An arginine in a short glycine-arginine-serine loop is the landmark of this site on a bacterial acyl-CoA thioesterase. Nearby lie a nonpolar patch, two glutamates and several more arginines. The binder is a 112-residue nanobody.

Target sequence: MSDFHFSMPLRVRVRDLNYGGHVGNDVVLGYFQEGRAGYLGRIGGFSEVDIGGCGIILPEAHVNYRAEMFLGDELELKVRIGELGRSSMRMEYRLERAGEVTADGWTALVAFDYGRRRPVRLPQGFVEAVTRFETGEKDNE

Starting nanobody: EVQLVESGGGLVQAGGSLRLSCVASGITLSDYLNAWYRQPPGNERDWVATIISGVTLYADSVKGRFTVSRDNAKNTLYLQMNSLEPEDTATYYCWDDDYDIWGQGTLVTVSS

Predicted complex (target, then binder):
Amino acid sequence: MSDFHFSMPLRVRVRDLNYGGHVGNDVVLGYFQEGRAGYLGRIGGFSEVDIGGCGIILPEAHVNYRAEMFLGDELELKVRIGELGRSSMRMEYRLERAGEVTADGWTALVAFDYGRRRPVRLPQGFVEAVTRFETGEKDNE
Amino acid sequence: EVQLVESGGGLVQAGGSLRLSCVASGITLSDYLNAWYRQPPGNERDWVATIISGVTLYADSVKGRFTVSRDNAKNTLYLQMNSLEPEDTATYYCWDDDYDIWGQGTLVTVSS
Repeated sequence: MSDFHFSMPLRVRVRDLNYGGHVGNDVVLGYFQEGRAGYLGRIGGFSEVDIGGCGIILPEAHVNYRAEMFLGDELELKVRIGELGRSSMRMEYRLERAGEVTADGWTALVAFDYGRRRPVRLPQGFVEAVTRFETGEKDNE
Repeated sequence: EVQLVESGGGLVQAGGSLRLSCVASGITLSDYLNAWYRQPPGNERDWVATIISGVTLYADSVKGRFTVSRDNAKNTLYLQMNSLEPEDTATYYCWDDDYDIWGQGTLVTVSS
């Protein structure tokens, strides 16, 4: 299993808190989405609506809540693609506060032609960009 | 060895129903993307239905008539086809996204 090669900082805001004074469970999926958008942009200027001639849909998400997060916490969100199928992929997420995991999880993503409303194969250019990024720090090995 | 085997095809009158089965061996179908495609005589293979986990997607031409499902205990993908019409005549194929493998197909013929 490869390490995470993408990370971004996040700061817990007052709007992220539930009545109990910690980050709401639903907000974690929003954090994951920010990471997903950042990842896609980083590997080749892609987005959720354009991975090279098609978009993606997100049929399933899983989150493990490991520790509560509080106002002002400085978080590091790590994102990777762990598995690729021919039309689908599994994106993995890890949220950390000072090296401690506060949440982790994954989303299933499927390449999708919005105009024709059907799943399609992942574009080859996208697959190459993912492969290069996830193995790129090791291209000398 | 990894293998998908379709069954349940046959001759049926328009308006009838069939249930297709696709038994997988060498892989587990649990949370992977699986799909049904069909190839009408003289035409290219075309998408019918997809299941990933519990989410299902359907081609517009079969929506409301066909239902895809998966039985993890039997490692089997199903396609329930109701209200069949002659245009549904095709060889139906099961497909696994992760392994990019196809079954050999099962012929469905819908007579008017």

All structures and binding changes here are computed predictions, and none has been checked by measurement. Numbering runs sequentially along each chain and follows no antibody scheme. Replacements are always in the binder.

At the start, the binder's CDR1 meets target Val110, CDR2 meets target Pro59 and Glu60, and CDR3 lies along target Gly85 to Ser88. Framework residues face target Arg117 to Pro119.

## Trial 1

Does p.Ser53Asp/p.Leu57Lys give better predicted affinity than the starting design has?

Result: No, far poorer predicted affinity. In CDR2, Ser53 hydrogen-bonds to target Glu60, and Leu57 grazes target Ile57 and Pro119. The variant cannot be placed reliably. Repulsion is a plausible cause, since aspartate would face a glutamate and lysine would approach an arginine-rich surface. The starting design stays.

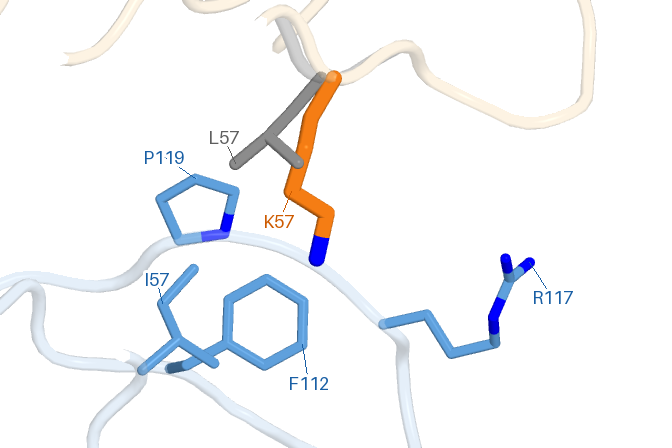
p.Leu57Lys is overlaid on the earlier pose, with the old side chain gray, the new one orange, and target Ile57, Phe112, Arg117 and Pro119 blue. Each close-up shows one of several predicted models, with close polar atoms joined by dashes; some don't hold up in repeat predictions, and the text doesn't count them.

## Trial 2

Is the p.Leu33Met/p.Ser53Gly variant predicted to bind less well than the starting design?

Result: No, it is predicted to bind far better. In CDR1, Leu33 rests against target Val110, while the longer, flexible Met33 also reaches target Ser87 and Ser88. Binder Gly53 gives up the hydrogen bond to target Glu60, and binder Asp97 loses one to target Ser87. Broader packing may outweigh these losses, though neither replacement is tested alone. Both carry forward.

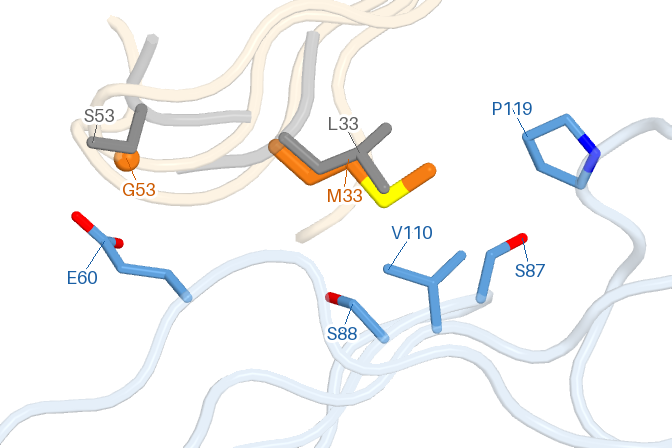
p.Leu33Met/p.Ser53Gly appears with target Glu60, Ser87, Ser88 and Val110.

## Trial 3

How does p.Met33Tyr/p.Asp97Leu rate for predicted binding: helps, hurts, or neutral?

Result: Hurts, by a large margin. Asp97 in CDR3 hydrogen-bonds to target Ser88 and to the backbone of target Arg86 and Ser87. A leucine side chain cannot form such bonds, and tyrosine may crowd the space that binder Met33 fills. No dependable complex emerges, and both replacements are dropped.

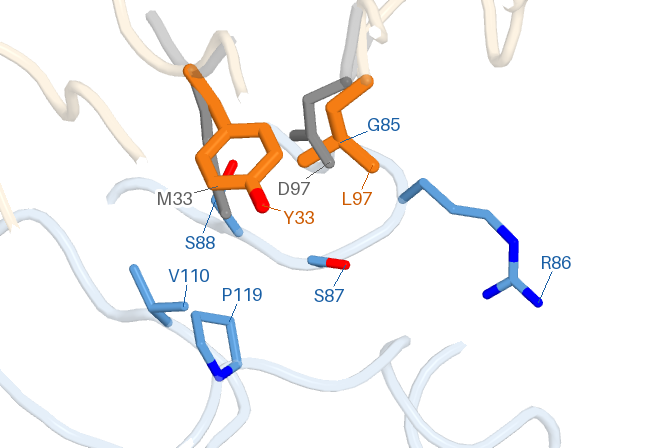
p.Met33Tyr/p.Asp97Leu is overlaid on the earlier pose beside target Gly85 to Ser88 and Val110.

## Trial 4

How does predicted binding shift, if at all, with p.Met33Ile/p.Asp97Tyr?

Result: It shifts sharply downward, and the pair is discarded. The new contacts are uncertain. Branched isoleucine may lack methionine's reach toward the target serines, while tyrosine puts a bulky ring where a small carboxylate fits the target loop.

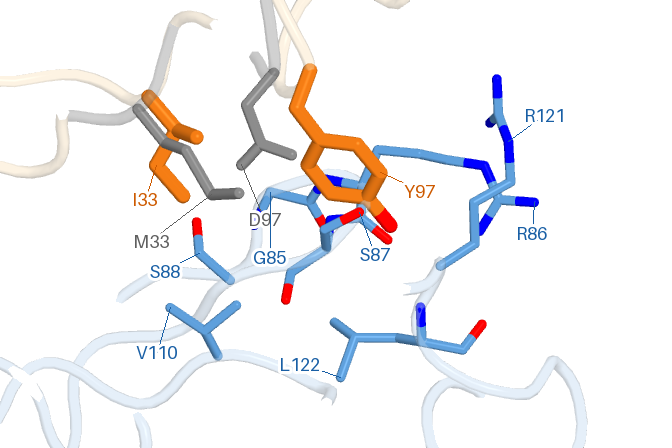
p.Met33Ile/p.Asp97Tyr is overlaid on the earlier pose near target Gly85 to Ser88, Val110 and Arg121.

## Trial 5

Is the p.Tyr32Phe/p.Leu57Phe variant a poorer predicted binder than the best design so far?

Result: Yes, a far poorer predicted binder, and it is set aside. Tyr32 in CDR1 lies against target Ser88 and Met89 and hydrogen-bonds to the latter's backbone. Phenylalanine lacks its hydroxyl, and a ring at binder position 57 may fit poorly beside target Ile57. Without a trustworthy pose, either explanation is tentative.

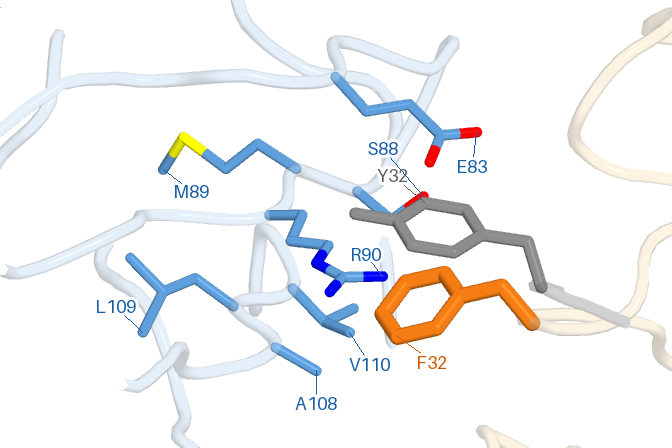
p.Tyr32Phe appears with target Glu83, Ser88, Met89 and Arg90.

## Trial 6

Does p.Met33Gln/p.Asp98Pro give better predicted affinity than the best design so far has?

Result: No, much poorer predicted affinity, so neither replacement stays. The variant has no clear placement. Glutamine would bring a polar amide toward target Val110. Binder Asp98 only brushes target Gly85, but proline there could distort the CDR3 backbone next to Asp97.

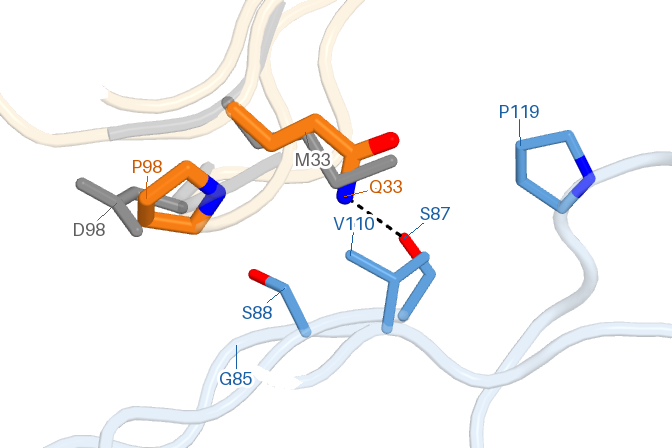
p.Met33Gln/p.Asp98Pro is drawn with target Gly85, Ser87, Ser88 and Val110.

## Trial 7

Is the p.Gly54Lys/p.Asp98Ile variant expected to bind less well than the best design so far?

Result: No, it is expected to bind better, and both replacements carry forward. In CDR2, Lys54 trades glycine's backbone hydrogen bond to target Glu60 for a glancing contact. Binder Ile98 skims target Glu83 as well as Gly85.

Elsewhere, binder Tyr32 gains contact with target Glu83, and binder Asp97 gains contact with target Ser87 and a hydrogen bond to the backbone of target Ser88. Binder Asp100 loses its salt bridge to target Arg86. The benefit may come from resettled loops or a more favorable charge near the target glutamates.

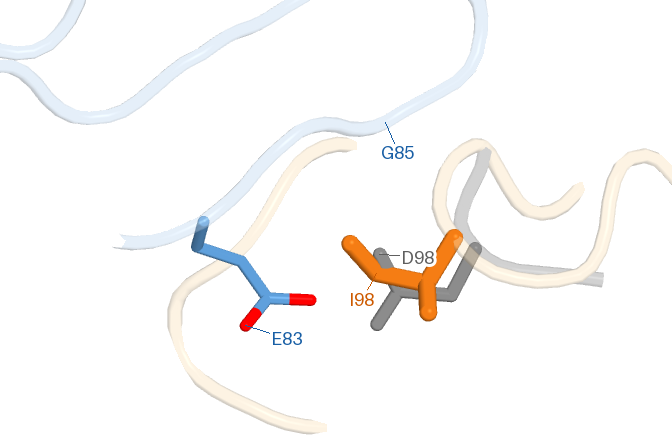
p.Asp98Ile appears beside target Glu83 and Gly85.

## Trial 8

Is p.Asp97Thr/p.Ile98Leu predicted to help, hurt, or be neutral?

Result: It hurts predicted binding severely and is dropped. No reliable pose is found. Binder Ile98 makes only marginal contact, so suspicion falls on losing Asp97, whose hydrogen bonds to the target loop a neutral threonine may not reproduce.

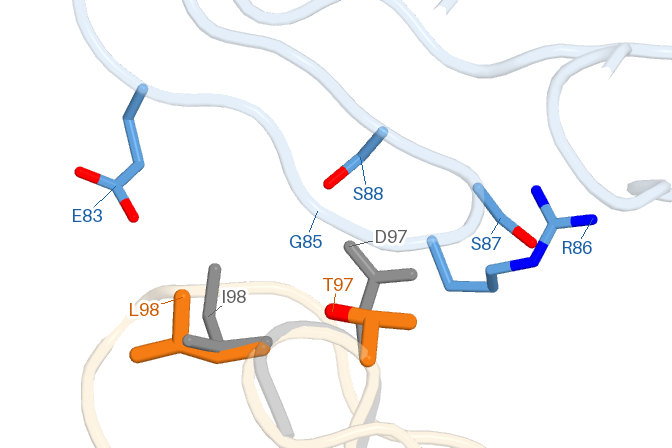
p.Asp97Thr/p.Ile98Leu is overlaid on the earlier pose with target Glu83 and Gly85 to Ser88.

## Trial 9

Which way, if any, does modelled binding shift with p.Thr50Pro/p.Leu57Tyr?

Result: It shifts far downward, and neither replacement is kept. In CDR2, Thr50 lightly contacts target Pro119, as Leu57 does target Ile57. The variant's position is unresolved. Proline removes a backbone hydrogen-bond donor and may disturb the fold, while tyrosine may be too bulky.

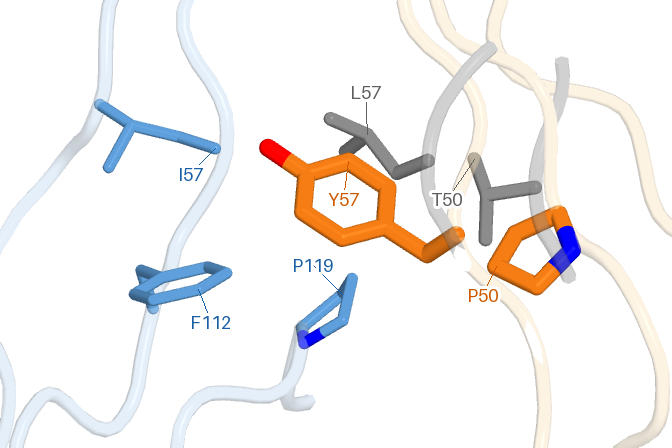
p.Thr50Pro/p.Leu57Tyr appears with target Ile57, Phe112 and Pro119.

## Trial 10

Is the p.Trp95Ile/p.Asp100Ser variant a poorer predicted binder than the best design so far?

Result: Yes, a poorer predicted binder, so it is set aside. In CDR3, Ile95 sits against target Arg86, which Trp95 only grazes. However, binder Ser100 loses aspartate's close contact with target Arg86 and its salt bridge to target Arg121. The lost charge pairing probably outweighs the new packing.

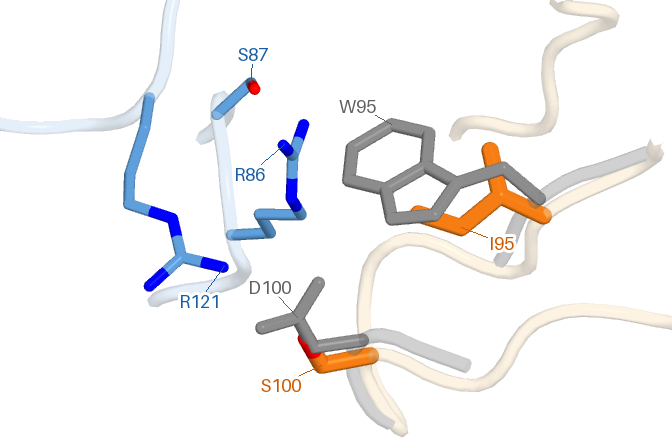
p.Trp95Ile/p.Asp100Ser is drawn with target Arg86, Ser87 and Arg121.

## Trial 11

Does p.Tyr32Phe/p.Asp100Glu give better computed affinity than the best design so far has?

Result: No, far poorer computed affinity, and the pair is dropped. Binder Phe32 keeps contact with target Glu83 and adds Arg90, while binder Ile52 gains target Val110. The longer Glu100 of the binder forms a salt bridge with target Arg86 in place of Arg121. That switch or the missing hydroxyl may matter, but the contacts do not explain so large a fall.

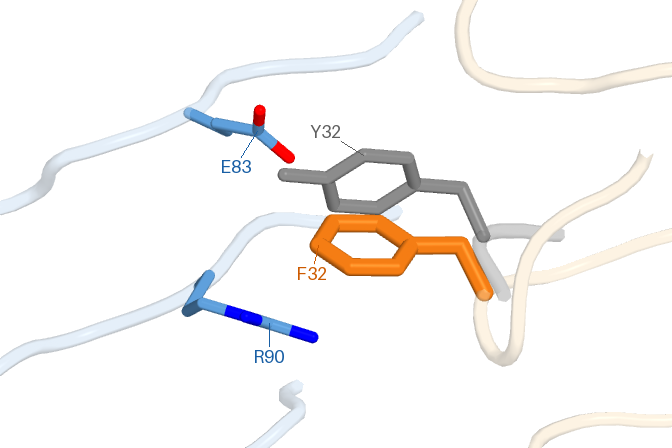
p.Tyr32Phe appears with target Glu83 and Arg90.

## Trial 12

Is the p.Trp95Asp/p.Asp97Ser variant predicted to bind less well than the best design so far?

Result: Yes, it is predicted to bind much less well and is discarded. No convincing complex forms in the model. Serine may be too short to maintain binder Asp97's hydrogen bonds. Binder Trp95 has little target contact, but its ring may support CDR3.

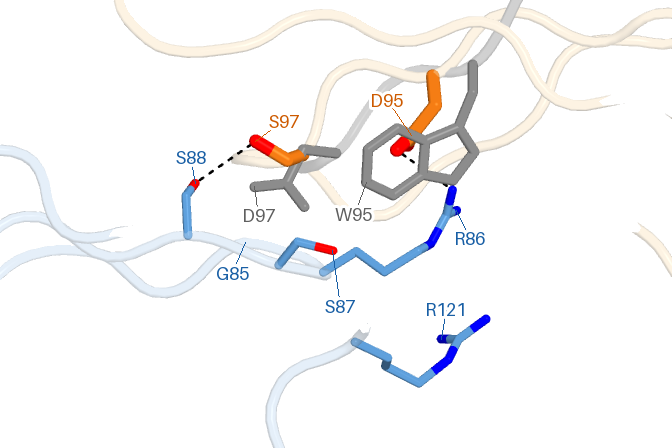
p.Trp95Asp/p.Asp97Ser is shown with target Gly85 to Ser88 and Arg121.

## Trial 13

How does p.Tyr32His/p.Ile52Arg rate for predicted binding: helps, hurts, or neutral?

Result: Hurts, so neither replacement stays. Binder His32 loses tyrosine's contact with target Glu83 and finds no lasting partner. In CDR2, Ile52 covers target Pro59 and Ala108, whereas Arg52 keeps only the alanine and forms a salt bridge with target Glu60. Binder Leu57 also gains target Pro119. These gains apparently do not repay the lost packing.

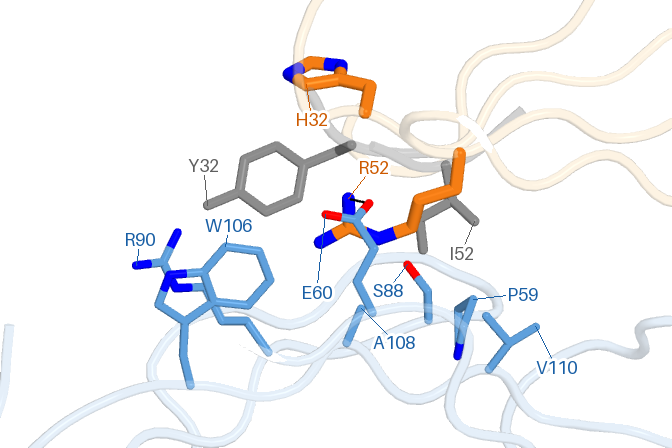
p.Tyr32His/p.Ile52Arg appears with target Pro59, Glu60, Arg90 and Ala108.

## Trial 14

How does predicted binding shift, if at all, when p.Met33Tyr/p.Asp97Leu is repeated with binder Lys54 and Ile98 present?

Result: It shifts steeply downward again, and the pair is dropped. Binder Met33 by now contacts target Pro119 as well as Ser87, Ser88 and Val110. The variant again lacks a credible pose, plausibly because it disrupts both this packing and binder Asp97's hydrogen bonds.

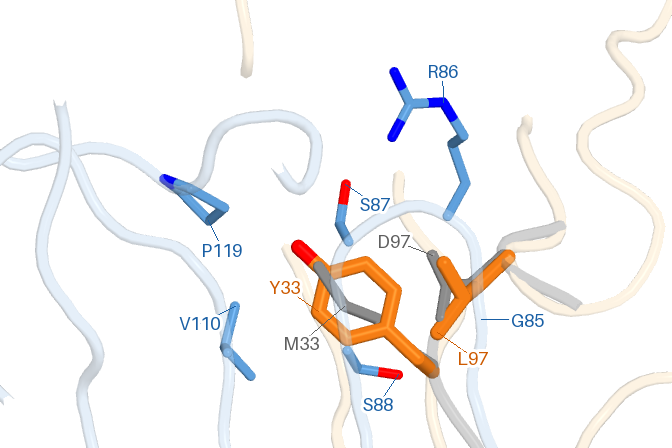
p.Met33Tyr/p.Asp97Leu is overlaid on the earlier pose with target Gly85 to Ser88, Val110 and Pro119.

## Trial 15

Is the p.Tyr32Arg/p.Gly53Ile variant a poorer predicted binder than the best design so far?

Result: No, it is predicted to be roughly equivalent, and it is not adopted. Binder Arg32 holds no stable target contact, and binder Asp97 loses its packing against target Arg86. Meanwhile, binder Ile53 reaches beyond glycine to lie against target Glu60 and Trp106, and binder Ile52 adds target Val110. Gains and losses may cancel.

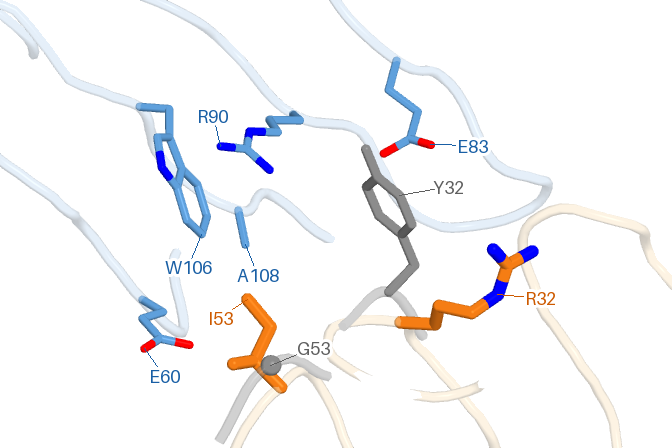
p.Tyr32Arg/p.Gly53Ile is drawn with target Glu60, Glu83, Arg90 and Trp106.

## Trial 16

Does p.Lys54Arg/p.Val55Ala give better predicted affinity than the best design so far has?

Result: Yes, better predicted affinity, and both replacements carry forward. Binder Arg54 makes a backbone hydrogen bond to target Glu60, which lysine only skims, and binder Ala55 preserves valine's contact with target Pro59. Binder Leu57 settles against target Ile57, and binder Asp100 regains its salt bridge to target Arg86. The smaller alanine may let CDR2 sit closer, but the two effects cannot be separated.

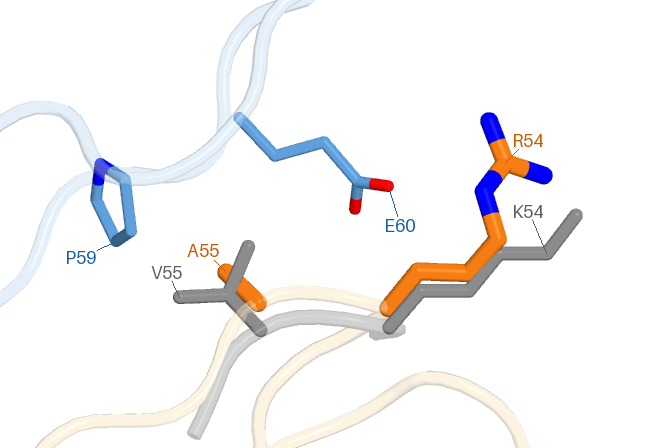
p.Lys54Arg/p.Val55Ala appears with target Pro59 and Glu60.

## Trial 17

Is the p.Ile52Leu/p.Asp100Pro variant expected to bind less well than the best design so far?

Result: Yes, it is expected to bind far less well and is set aside. Binder Ile52 spans target Pro59, Ala108 and Val110, but the differently branched leucine retains only the alanine. Binder Pro100 forfeits the salt bridges to target Arg86 and Arg121, and binder Met33 loses target Pro119. Lost packing and lost charge pairing probably both contribute.

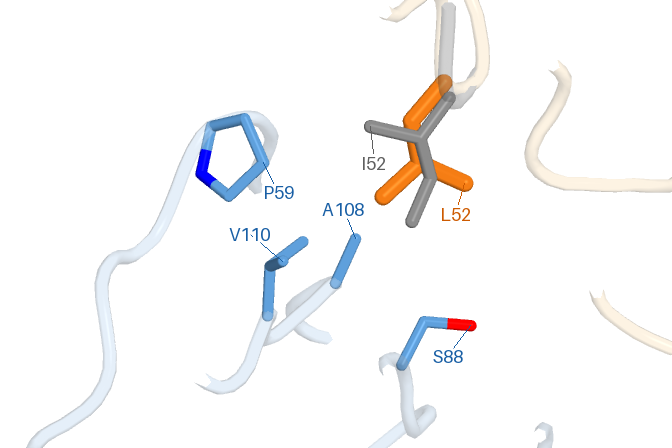
p.Ile52Leu is shown with target Pro59, Ser88, Ala108 and Val110.

## What the target wants

The overall best design comes from trial 16. It carries p.Leu33Met/p.Ser53Gly/p.Gly54Arg/p.Val55Ala/p.Asp98Ile, has a confidently modelled interface, and is predicted to bind far better than the start.

Final nanobody: EVQLVESGGGLVQAGGSLRLSCVASGITLSDYMNAWYRQPPGNERDWVATIIGRATLYADSVKGRFTVSRDNAKNTLYLQMNSLEPEDTATYYCWDDIYDIWGQGTLVTVSS

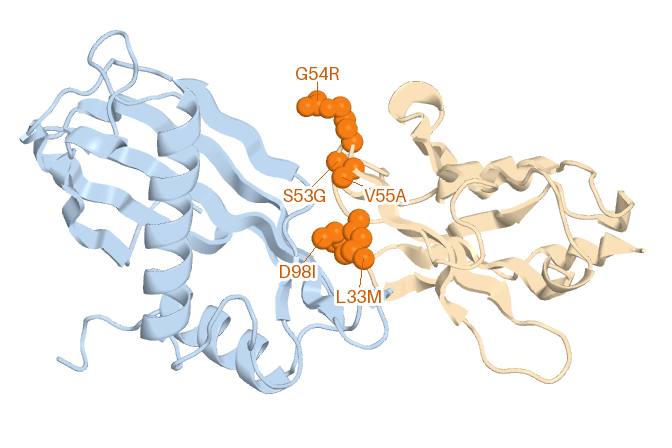
The whole final complex shows the target in pale blue and the binder in pale orange, with side chains that differ from the start as orange spheres.

Because replacements come in pairs, preferences at single positions are inferences. The predictions favor short acidic side chains in CDR3: Asp97 to hydrogen-bond along target Arg86 to Ser88, and Asp100 to pair with target Arg86 and Arg121. Over the nonpolar patch around target Val110, they favor a flexible Met33 and a branched Ile52 in the binder, with Leu57 nearby against target Ile57.

Near target Pro59 and Glu60, the favored binder combination is Gly53, a basic Arg54 and a small Ala55. Binder Tyr32 and Ile98 flank target Glu83, although an equivalent variant shows some latitude at binder positions 32 and 53. The framework's Asp46, Trp47 and Asp60 engage target Arg117 to Pro119 but remain untested, as does binder Lys63, which sits near the like charge of target Arg117.

The predictions disfavor replacing binder Asp97 or Asp100, placing rings at binder positions 33 or 57, introducing proline at 50, 98 or 100, and trading nonpolar packing at 52 for a salt bridge.